User: The target is a four helix bundle protein from Bacteroidota.

Target sequence: MWPLYLADTKNFFIIARGSVTETMEHLSAAYDEKYIDENELNAGDAKCELVFKLVNGYINYLEKSKAQSK

Starting nanobody, numbered sequentially: DVQLVESGGGLVHPGGSLRLSCAASGRTSSIAAMGWFRQAPGKDREFVAAILDVIGFTYYADSVQGRFTISRDNDKNSVYLQMNSLKPEDTAVYYCAAFTLDIGDDGDYVSTYWGRGTQVTVSS

Modelled complex:
């Protein structure tokens, strides 16, 4: 039986994924318009990329777990 | 490894407020999100709220939306849950969770770490 709290957790990660993507887009735009320097861009992108990998990993894990539970 | 310690639970009357804290230690640089879950006696564990690192995105269960606020302290890798307008239905053990990405020689993995929980009781 698939626990309901995992469904809510998956929803959190799915919505969060879109927010991470938007943040990376905003960082790129801020760099292009000179609001941040290259070091700030690289640091921000590295953090976002790590979080993006985790978010995708959790979504995939939860989808696999749900499929196995039917 | 990540260790999580919850605090701030207690007994409160309906309509009251409590603030839960969760302090993370250990490999905290791997933490990408933190959250709160709860489990009442005889019930399944329930998602309450979570917050994403870096961008601060928050998400709440419908049952607590508008009454609870999750926040974090970047300096201490701590997460907080401000609980207002508490109801008897909020009575539960509240667990802190940390969602991590572990990078290893044989690949990346996700992990979830749990605290031991803190009791919240809302009663007349």
């Amino acid at each position: 039986m698939w626990p309901l709290y995992l469904a809510d957790t998956k929803n959190f990660f799915i919505i969060a994924r879109g927010s991470v993507t938007e943040t990376m887009e905003h960082l790129s735009a801020a760099y292009d318009e000179k609001y941040i320097d290259e070091n700030e861009l690289n640091a921000g992108d590295a953090k976002c990329e790590l979080v993006f990998k985790l978010v995708n990993g959790y979504i995939n894990y939860l989808e696999k777990s749900k499929a196995q539970s039917k | 490894d990540v260790q999580l310690v919850e605090s701030g639970g207690g007994l409160v009357h309906p309509g009251g407020s409590l603030r839960l804290s969760c302090a993370a230690s250990g490999r905290t640089s791997s933490i990408a999100a933190m959250g709160w879950f709860r489990q009442a006696p005889g019930k399944d564990r329930e998602f309450v709220a979570a917050i994403l690192d870096v961008i601060g995105f928050t998400y709440y269960a419908d049952s607590v939306q508008g009454r609870f606020t999750i926040s974090r302290d970047n300096d201490k890798n701590s997460v907080y849950l401000q609980m207002n307008s508490l109801k008897p239905e909020d009575t539960a053990v509240y667990y802190c969770a940390a969602f991590t990405l572990d990078i290893g020689d044989d690949g990346d993995y996700v992990s979830t770490y749990w605290g031991r929980g803190t009791q919240v009781t809302v009663s007349s």

Advisor: Every structure and outcome here is a model's prediction, plausible but unconfirmed by measurement.

User: The binder's Phe99, in CDR3, rests against target Thr9, Phe13 and Tyr58. Does mutating phenylalanine 99 to valine make it attach better?

Advisor: No, it is predicted to attach far less well. The model finds no reliable bound arrangement, probably because valine is too short to fill the space beside those target rings.

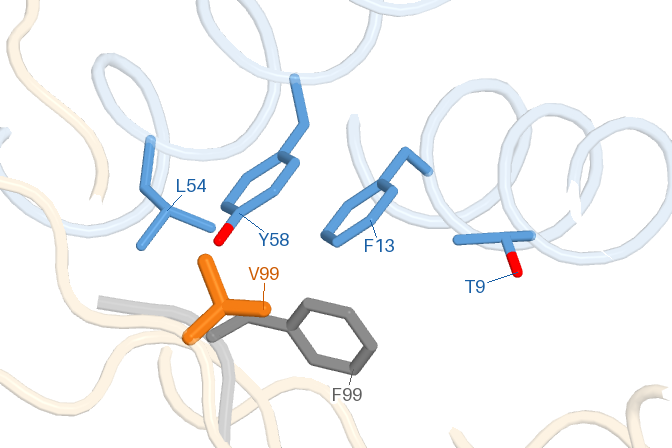
Phenylalanine 99 to valine, overlaid on the earlier pose near target Thr9, Phe13 and Tyr58, with the old side chain gray, the new orange and target residues blue. Each close-up shows one of several predicted models, with close polar atoms joined by dashes; the text follows the consensus of the predictions, so the two can differ.

User: Val110 in CDR3 touches target Gly57 and Tyr58. If the binder acquires valine 110 to proline, which way does binding move?

Advisor: Upward, most likely, and this becomes the incumbent. Proline meets target Tyr58 and Tyr61. Binder Tyr59 gains a hydrogen bond to target Asn11, while binder Asp108 loses its salt bridge to target Lys53. Proline's ring may suit the aromatic surface and stiffen the loop.

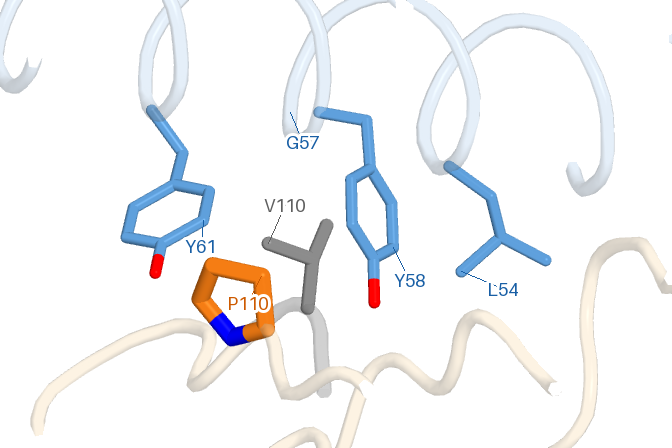
Valine 110 to proline, near target Gly57, Tyr58 and Tyr61.

User: Phe57 in CDR2 covers target Phe12, Ile15, Ala16 and Ser19. What would you anticipate from phenylalanine 57 to tryptophan?

Advisor: A large predicted decline. Tryptophan shifts to target Ser19, Val20 and Thr23, and binder Leu52 leaves target Val51 and Val55 for Phe12. The bigger ring apparently cannot fit the original site and displaces the loop.

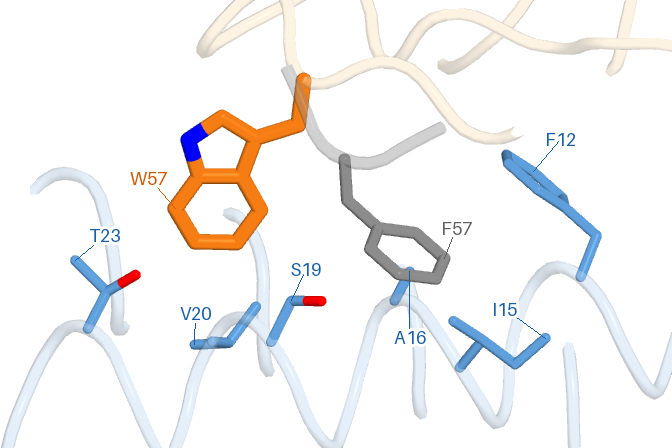
Phenylalanine 57 to tryptophan, near target Phe12, Ser19, Val20 and Thr23.

User: Thr112 in CDR3 only grazes target Tyr58. Could threonine 112 to valine cost some grip?

Advisor: Yes, the modelled grip loosens. Valine grazes the same residue, but binder Ile55 loses target Ser19, and the hydrogen bond to target Asn11 disappears. Threonine's hydroxyl may matter, though the local contacts don't explain the loss.

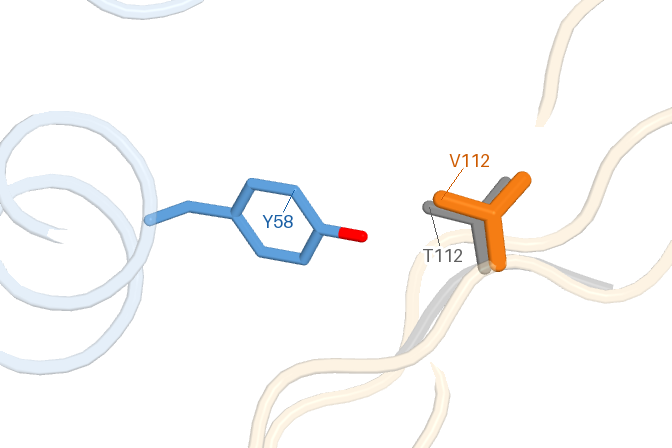
Threonine 112 to valine, beside target Tyr58.

User: I only have budget for improvements. Does leucine 101 to glutamate, at a CDR3 position touching target Leu54, qualify?

Advisor: It doesn't; predicted binding falls sharply. Glutamate still reaches Leu54, but binder Ala33 loses target Phe13 and binder Leu52 loses target Val55. Placing a charge against a hydrophobic patch is probably costly.

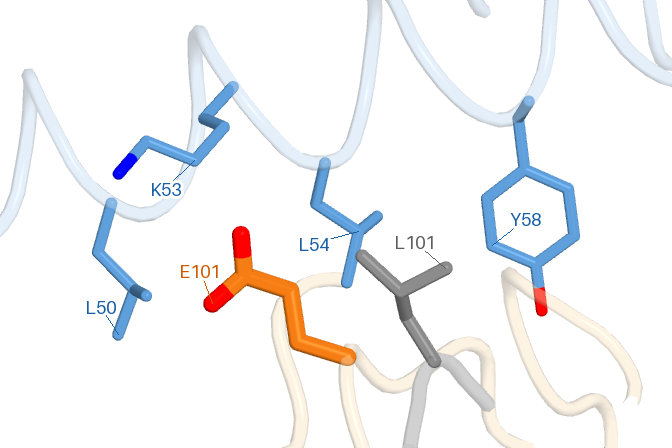
Leucine 101 to glutamate, near target Leu50, Lys53 and Leu54.

User: Does the binder attach better with phenylalanine 57 to tyrosine, tyrosine 59 to glutamate and proline 110 to lysine together? The first two are CDR2 residues sharing target Phe12 and Ile15, and the proline touches target Tyr58 and Tyr61.

Advisor: No, predicted attachment is much poorer, with no dependable pose. Making several hydrophobic contacts more polar may be responsible, but no single mutation can be blamed.

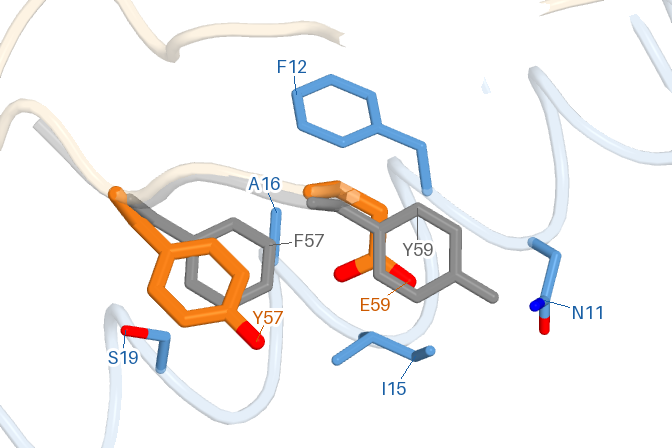
Phenylalanine 57 to tyrosine and tyrosine 59 to glutamate, overlaid on the earlier pose near target Asn11, Phe12 and Ile15.

User: Ile55 in CDR2 lies against target Ser19 and Val20. Where does isoleucine 55 to leucine take binding?

Advisor: Downward, most likely. Leucine keeps target Val20 but trades Ser19 for Val51, and the binder's hydrogen bonds from Tyr59 to target Asn11 and from the Thr100 backbone to target Tyr58 vanish. The two side chains are equal in size, so shape seems to matter.

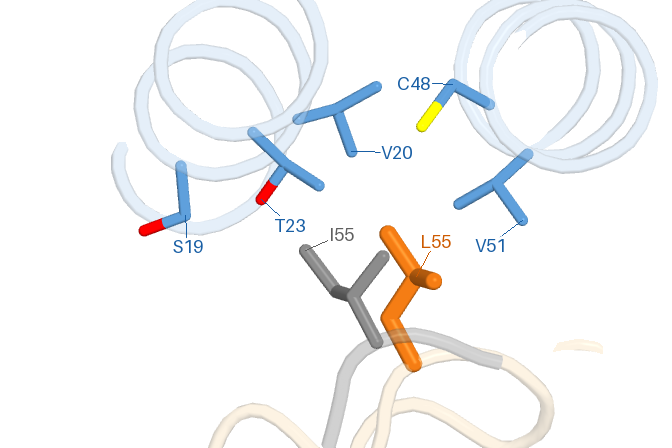
Isoleucine 55 to leucine, near target Ser19, Val20 and Val51.

User: What would you expect from phenylalanine 57 to tyrosine, tyrosine 59 to asparagine and phenylalanine 99 to leucine? These binder rings cover target Phe12, Ile15, Phe13 and Tyr58, among others.

Advisor: A steep predicted decline, and the model cannot place the binder with confidence. Losing aromatic surface is a plausible cause, though the individual effects are inseparable.

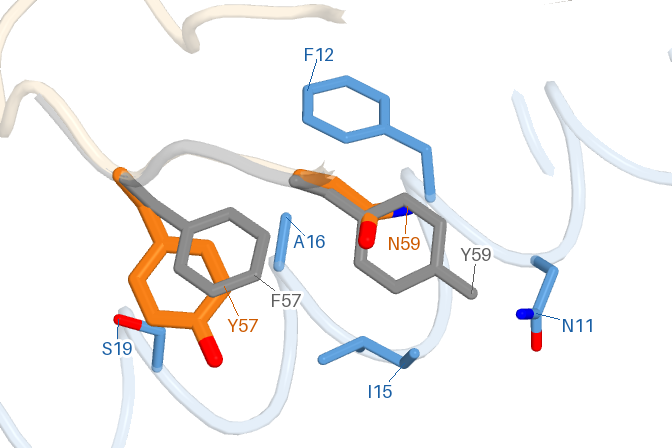
Phenylalanine 57 to tyrosine and tyrosine 59 to asparagine, overlaid on the earlier pose near target Asn11, Phe12 and Ile15.

User: Ala32 in CDR1 and Leu101 both touch target Leu54, while Tyr59 contacts target Asn11, Phe12 and Ile15. Could alanine 32 to tyrosine, tyrosine 59 to lysine and leucine 101 to glycine cost some grip?

Advisor: No, the predicted grip tightens, and all three enter the incumbent. Binder Tyr32 spans target Phe13, Val51, Leu54 and Val55. Lys59 keeps target Phe12 and Ile15 without the Asn11 hydrogen bond, Gly101 merely brushes Leu54, and binder Ile103 gains target Leu50. Backbone hydrogen bonds to target Tyr58 are lost. The new ring may fill room that glycine frees, but the credit belongs to the set.

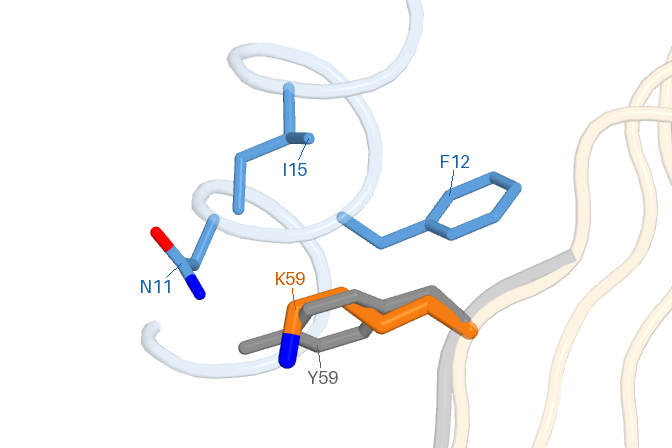
Tyrosine 59 to lysine, near target Asn11, Phe12 and Ile15.

User: Does phenylalanine 57 to asparagine earn a place in my budget? The binder's ring still covers target Phe12, Ile15, Ala16 and Ser19.

Advisor: It doesn't; computed binding drops heavily, and no convincing complex emerges. A small polar amide is probably a poor cover for this mostly hydrophobic surface.

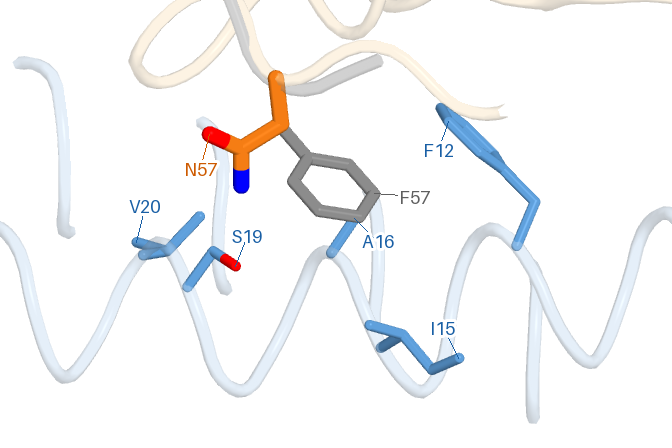
Phenylalanine 57 to asparagine, overlaid on the earlier pose near target Phe12, Ile15 and Ala16.

User: Is attachment better with leucine 52 to alanine, lysine 59 to tyrosine and phenylalanine 99 to leucine? Leu52 in CDR2 touches target Val51 and Val55, Lys59 target Phe12 and Ile15, and Phe99 target Thr9, Phe13 and Tyr58.

Advisor: No, it is predicted to be far weaker, with the pose uncertain. Tyr59 is present in earlier incumbents, so the two shrunken hydrophobic side chains are the likelier causes.

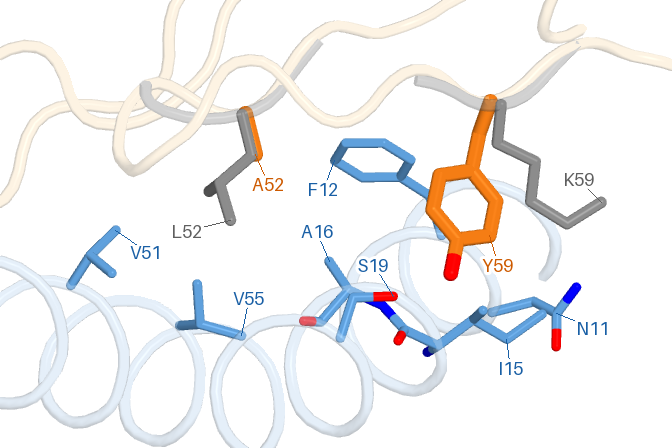
Lysine 59 to tyrosine and leucine 52 to alanine, overlaid on the earlier pose near target Phe12, Ile15, Val51 and Val55.

User: Suppose the incumbent acquires phenylalanine 99 to isoleucine, at that site by target Thr9, Phe13 and Tyr58. Which way does binding go?

Advisor: Far downward, most likely, with no trustworthy pose. As with valine, hydrophobicity alone seems insufficient; the site appears to need a broad, flat ring.

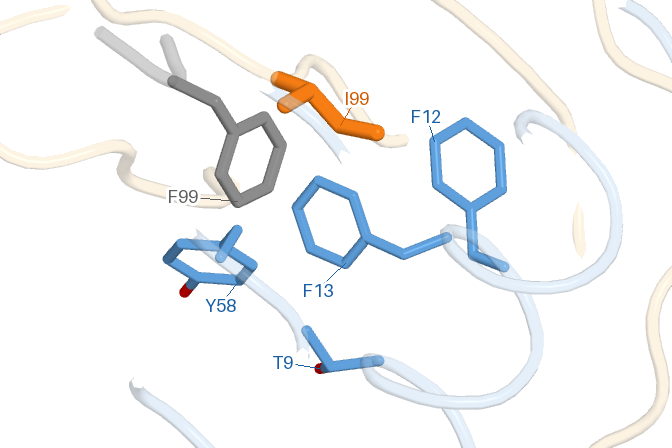
Phenylalanine 99 to isoleucine, near target Thr9, Phe13 and Tyr58.

User: Binder Tyr32 touches target Phe13, Val51, Leu54 and Val55. What do you anticipate from tyrosine 32 to tryptophan?

Advisor: A large decline in predicted binding. Tryptophan exchanges target Val51 for Tyr58 and keeps the rest. Those contacts don't explain the drop, though the double ring may be too bulky.

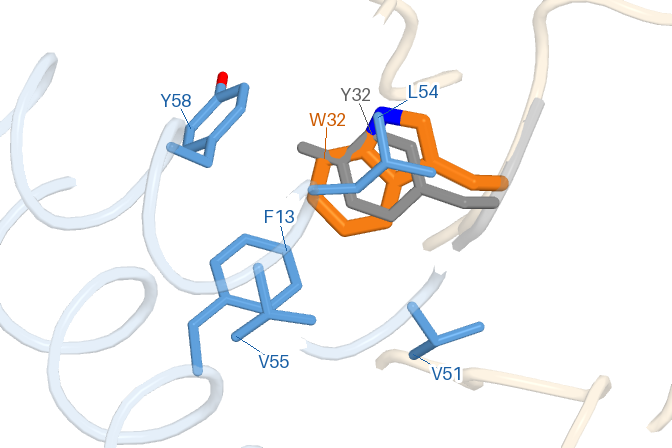
Tyrosine 32 to tryptophan, near target Phe13, Leu54, Val55 and Tyr58.

User: Binder Ile55 now touches target Ser19, Val20 and Thr23. Could isoleucine 55 to phenylalanine weaken the hold?

Advisor: Yes, the modelled hold weakens greatly. The ring keeps target Val20 and Thr23 and reaches Cys48, but leaves Ser19, as leucine does. Isoleucine's compact, branched shape seems to fit better.

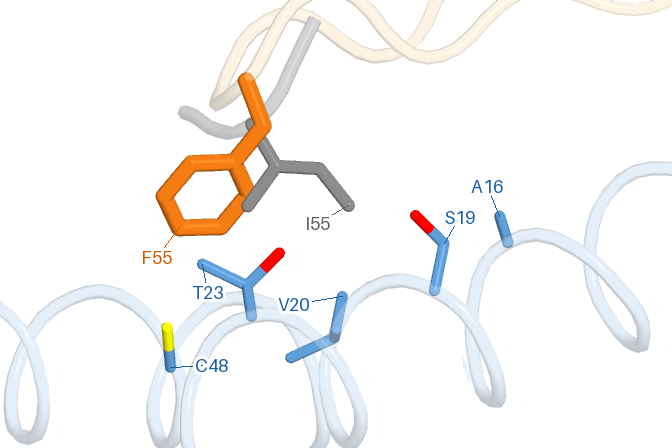
Isoleucine 55 to phenylalanine, near target Ser19, Val20, Thr23 and Cys48.

User: Should I spend on valine 54 to aspartate, phenylalanine 57 to methionine and threonine 112 to tyrosine together? Val54 in CDR2 touches target Lys47 and Val51, Phe57 covers the patch around target Ala16, and Thr112 now hydrogen-bonds to target Tyr58.

Advisor: No, predicted binding plunges and the model settles on no clear pose. Aspartate might in principle pair with target Lys47, but the set removes a hydrophobic side chain, a ring and a hydrogen-bonding threonine, and any of these could matter.

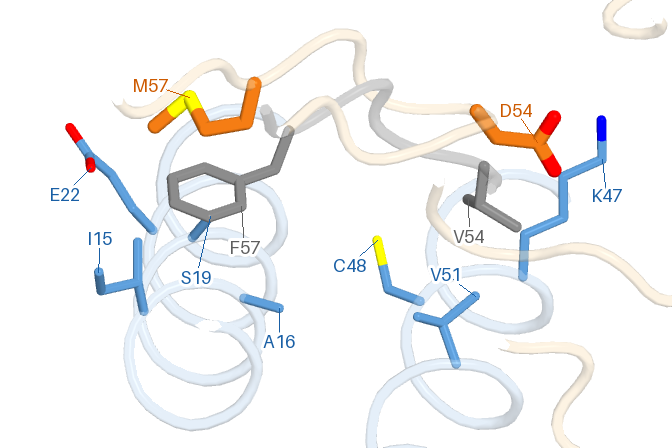
Phenylalanine 57 to methionine and valine 54 to aspartate, near target Ala16, Ser19, Lys47 and Val51.

User: Does the binder attach better with isoleucine 55 to serine, phenylalanine 99 to methionine and glycine 104 to glutamate? Ile55 sits by target Val20, Phe99 by target Phe13 and Tyr58, and Gly104 in CDR3 has no lasting contact.

Advisor: No, much less well in the model, which offers no credible pose. Positions 55 and 99 are each sensitive alone, so they are the natural suspects, while glutamate's effect is unknown.

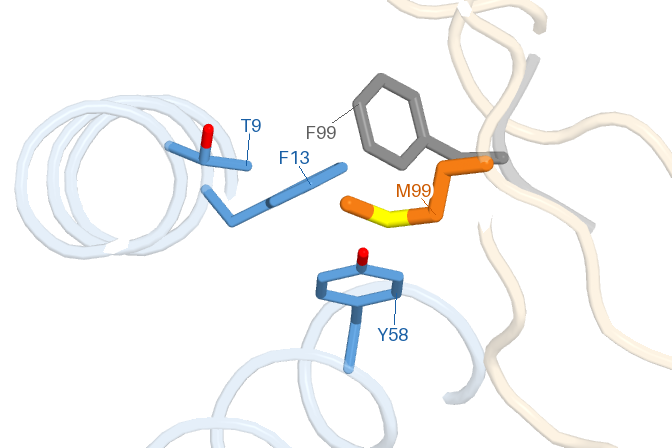
Phenylalanine 99 to methionine, overlaid on the earlier pose near target Thr9, Phe13 and Tyr58.

User: Which way does binding move with tyrosine 32 to phenylalanine, where the binder meets target Phe13, Val51, Leu54 and Val55?

Advisor: Upward, most likely, giving a new incumbent. Phenylalanine trades target Val51 for Tyr58, and binder Ile103 loses target Leu50. Tryptophan touches the same residues, so the advantage probably lies in fit: a single ring, with no hydroxyl to bury in a hydrophobic site.

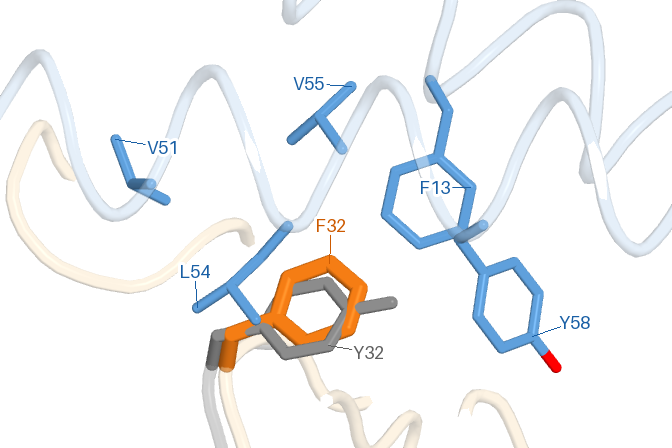
Tyrosine 32 to phenylalanine, near target Phe13, Leu54, Val55 and Tyr58.

User: What would you expect from phenylalanine 57 to leucine, against target Phe12, Ile15, Ala16 and Ser19?

Advisor: A marked predicted decline. Leucine keeps all but Ser19, while binder Leu52 loses target Val55 and binder Val54 loses target Lys47. Phenylalanine's particular size and shape may help seat the whole loop.

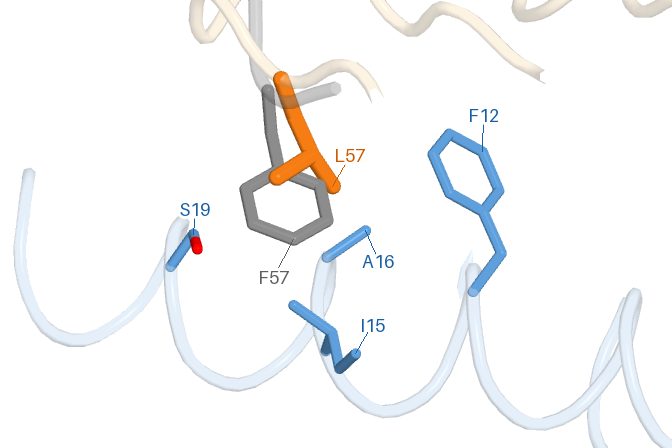
Phenylalanine 57 to leucine, near target Phe12, Ile15, Ala16 and Ser19.

User: Could phenylalanine 32 to alanine, lysine 59 to tyrosine and glycine 107 to aspartate cost some grip? Phe32 touches target Phe13, Leu54, Val55 and Tyr58, Lys59 touches target Phe12 and Ile15, and Gly107 in CDR3 has no stable contact.

Advisor: Yes, the predicted grip loosens. Ala32 keeps only target Leu54, Tyr59 regains its hydrogen bond to target Asn11, and Asp107 makes no lasting contact. Elsewhere, binder Leu52 trades target Val55 for Ala16, and Pro110 loses target Tyr58. The missing ring is a likely cause, though it isn't isolated here.

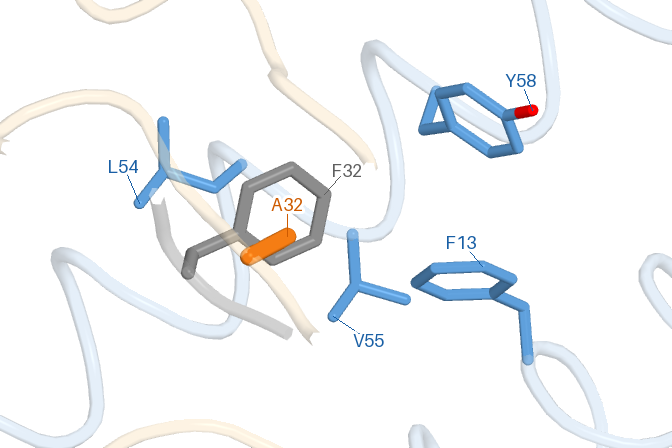
Phenylalanine 32 to alanine, near target Phe13, Leu54, Val55 and Tyr58.

User: Which design comes out best overall?

Advisor: The incumbent carrying Phe32, Lys59, Gly101 and Pro110. It is predicted to bind far better than the start, with a confidently modelled interface.

Final sequence: DVQLVESGGGLVHPGGSLRLSCAASGRTSSIFAMGWFRQAPGKDREFVAAILDVIGFTKYADSVQGRFTISRDNDKNSVYLQMNSLKPEDTAVYYCAAFTGDIGDDGDYPSTYWGRGTQVTVSS

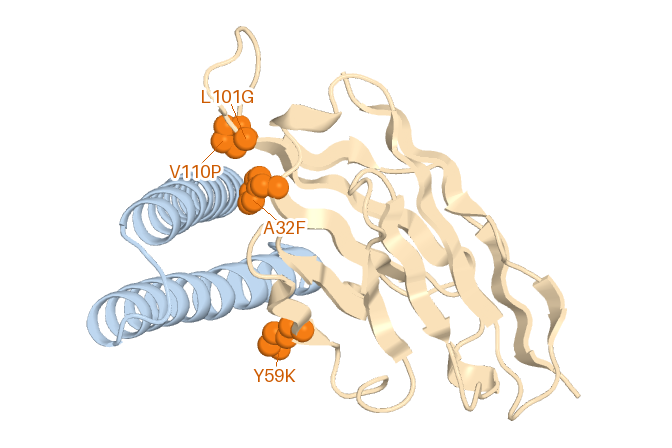
The final complex, with the target pale blue, the binder pale orange and side chains that differ from the start as orange spheres.

User: So what does this target want from a binder?

Advisor: The predictions favor closely fitted hydrophobic side chains across its helices. Phenylalanines carry much of the interface: binder Phe99 against target Thr9, Phe13 and Tyr58, Phe57 against target Phe12, Ile15 and Ala16, and Phe32 against target Phe13, Leu54, Val55 and Tyr58.

Around them, the model prefers isoleucine at 55 by target Val20, proline at 110 by target Tyr58 and Tyr61, and threonine over valine at 112. Binder Leu52 and Val54 cover target Val51, and framework residues cover target Tyr5, though none is varied alone. Lys59 and Gly101 are supported only in combination.

The predictions argue against tryptophan at 32 or 57, smaller non-aromatic residues at 57 or 99, and glutamate at 101 beside target Leu54. Giving up a salt bridge or hydrogen bond appears tolerable when the hydrophobic fit improves.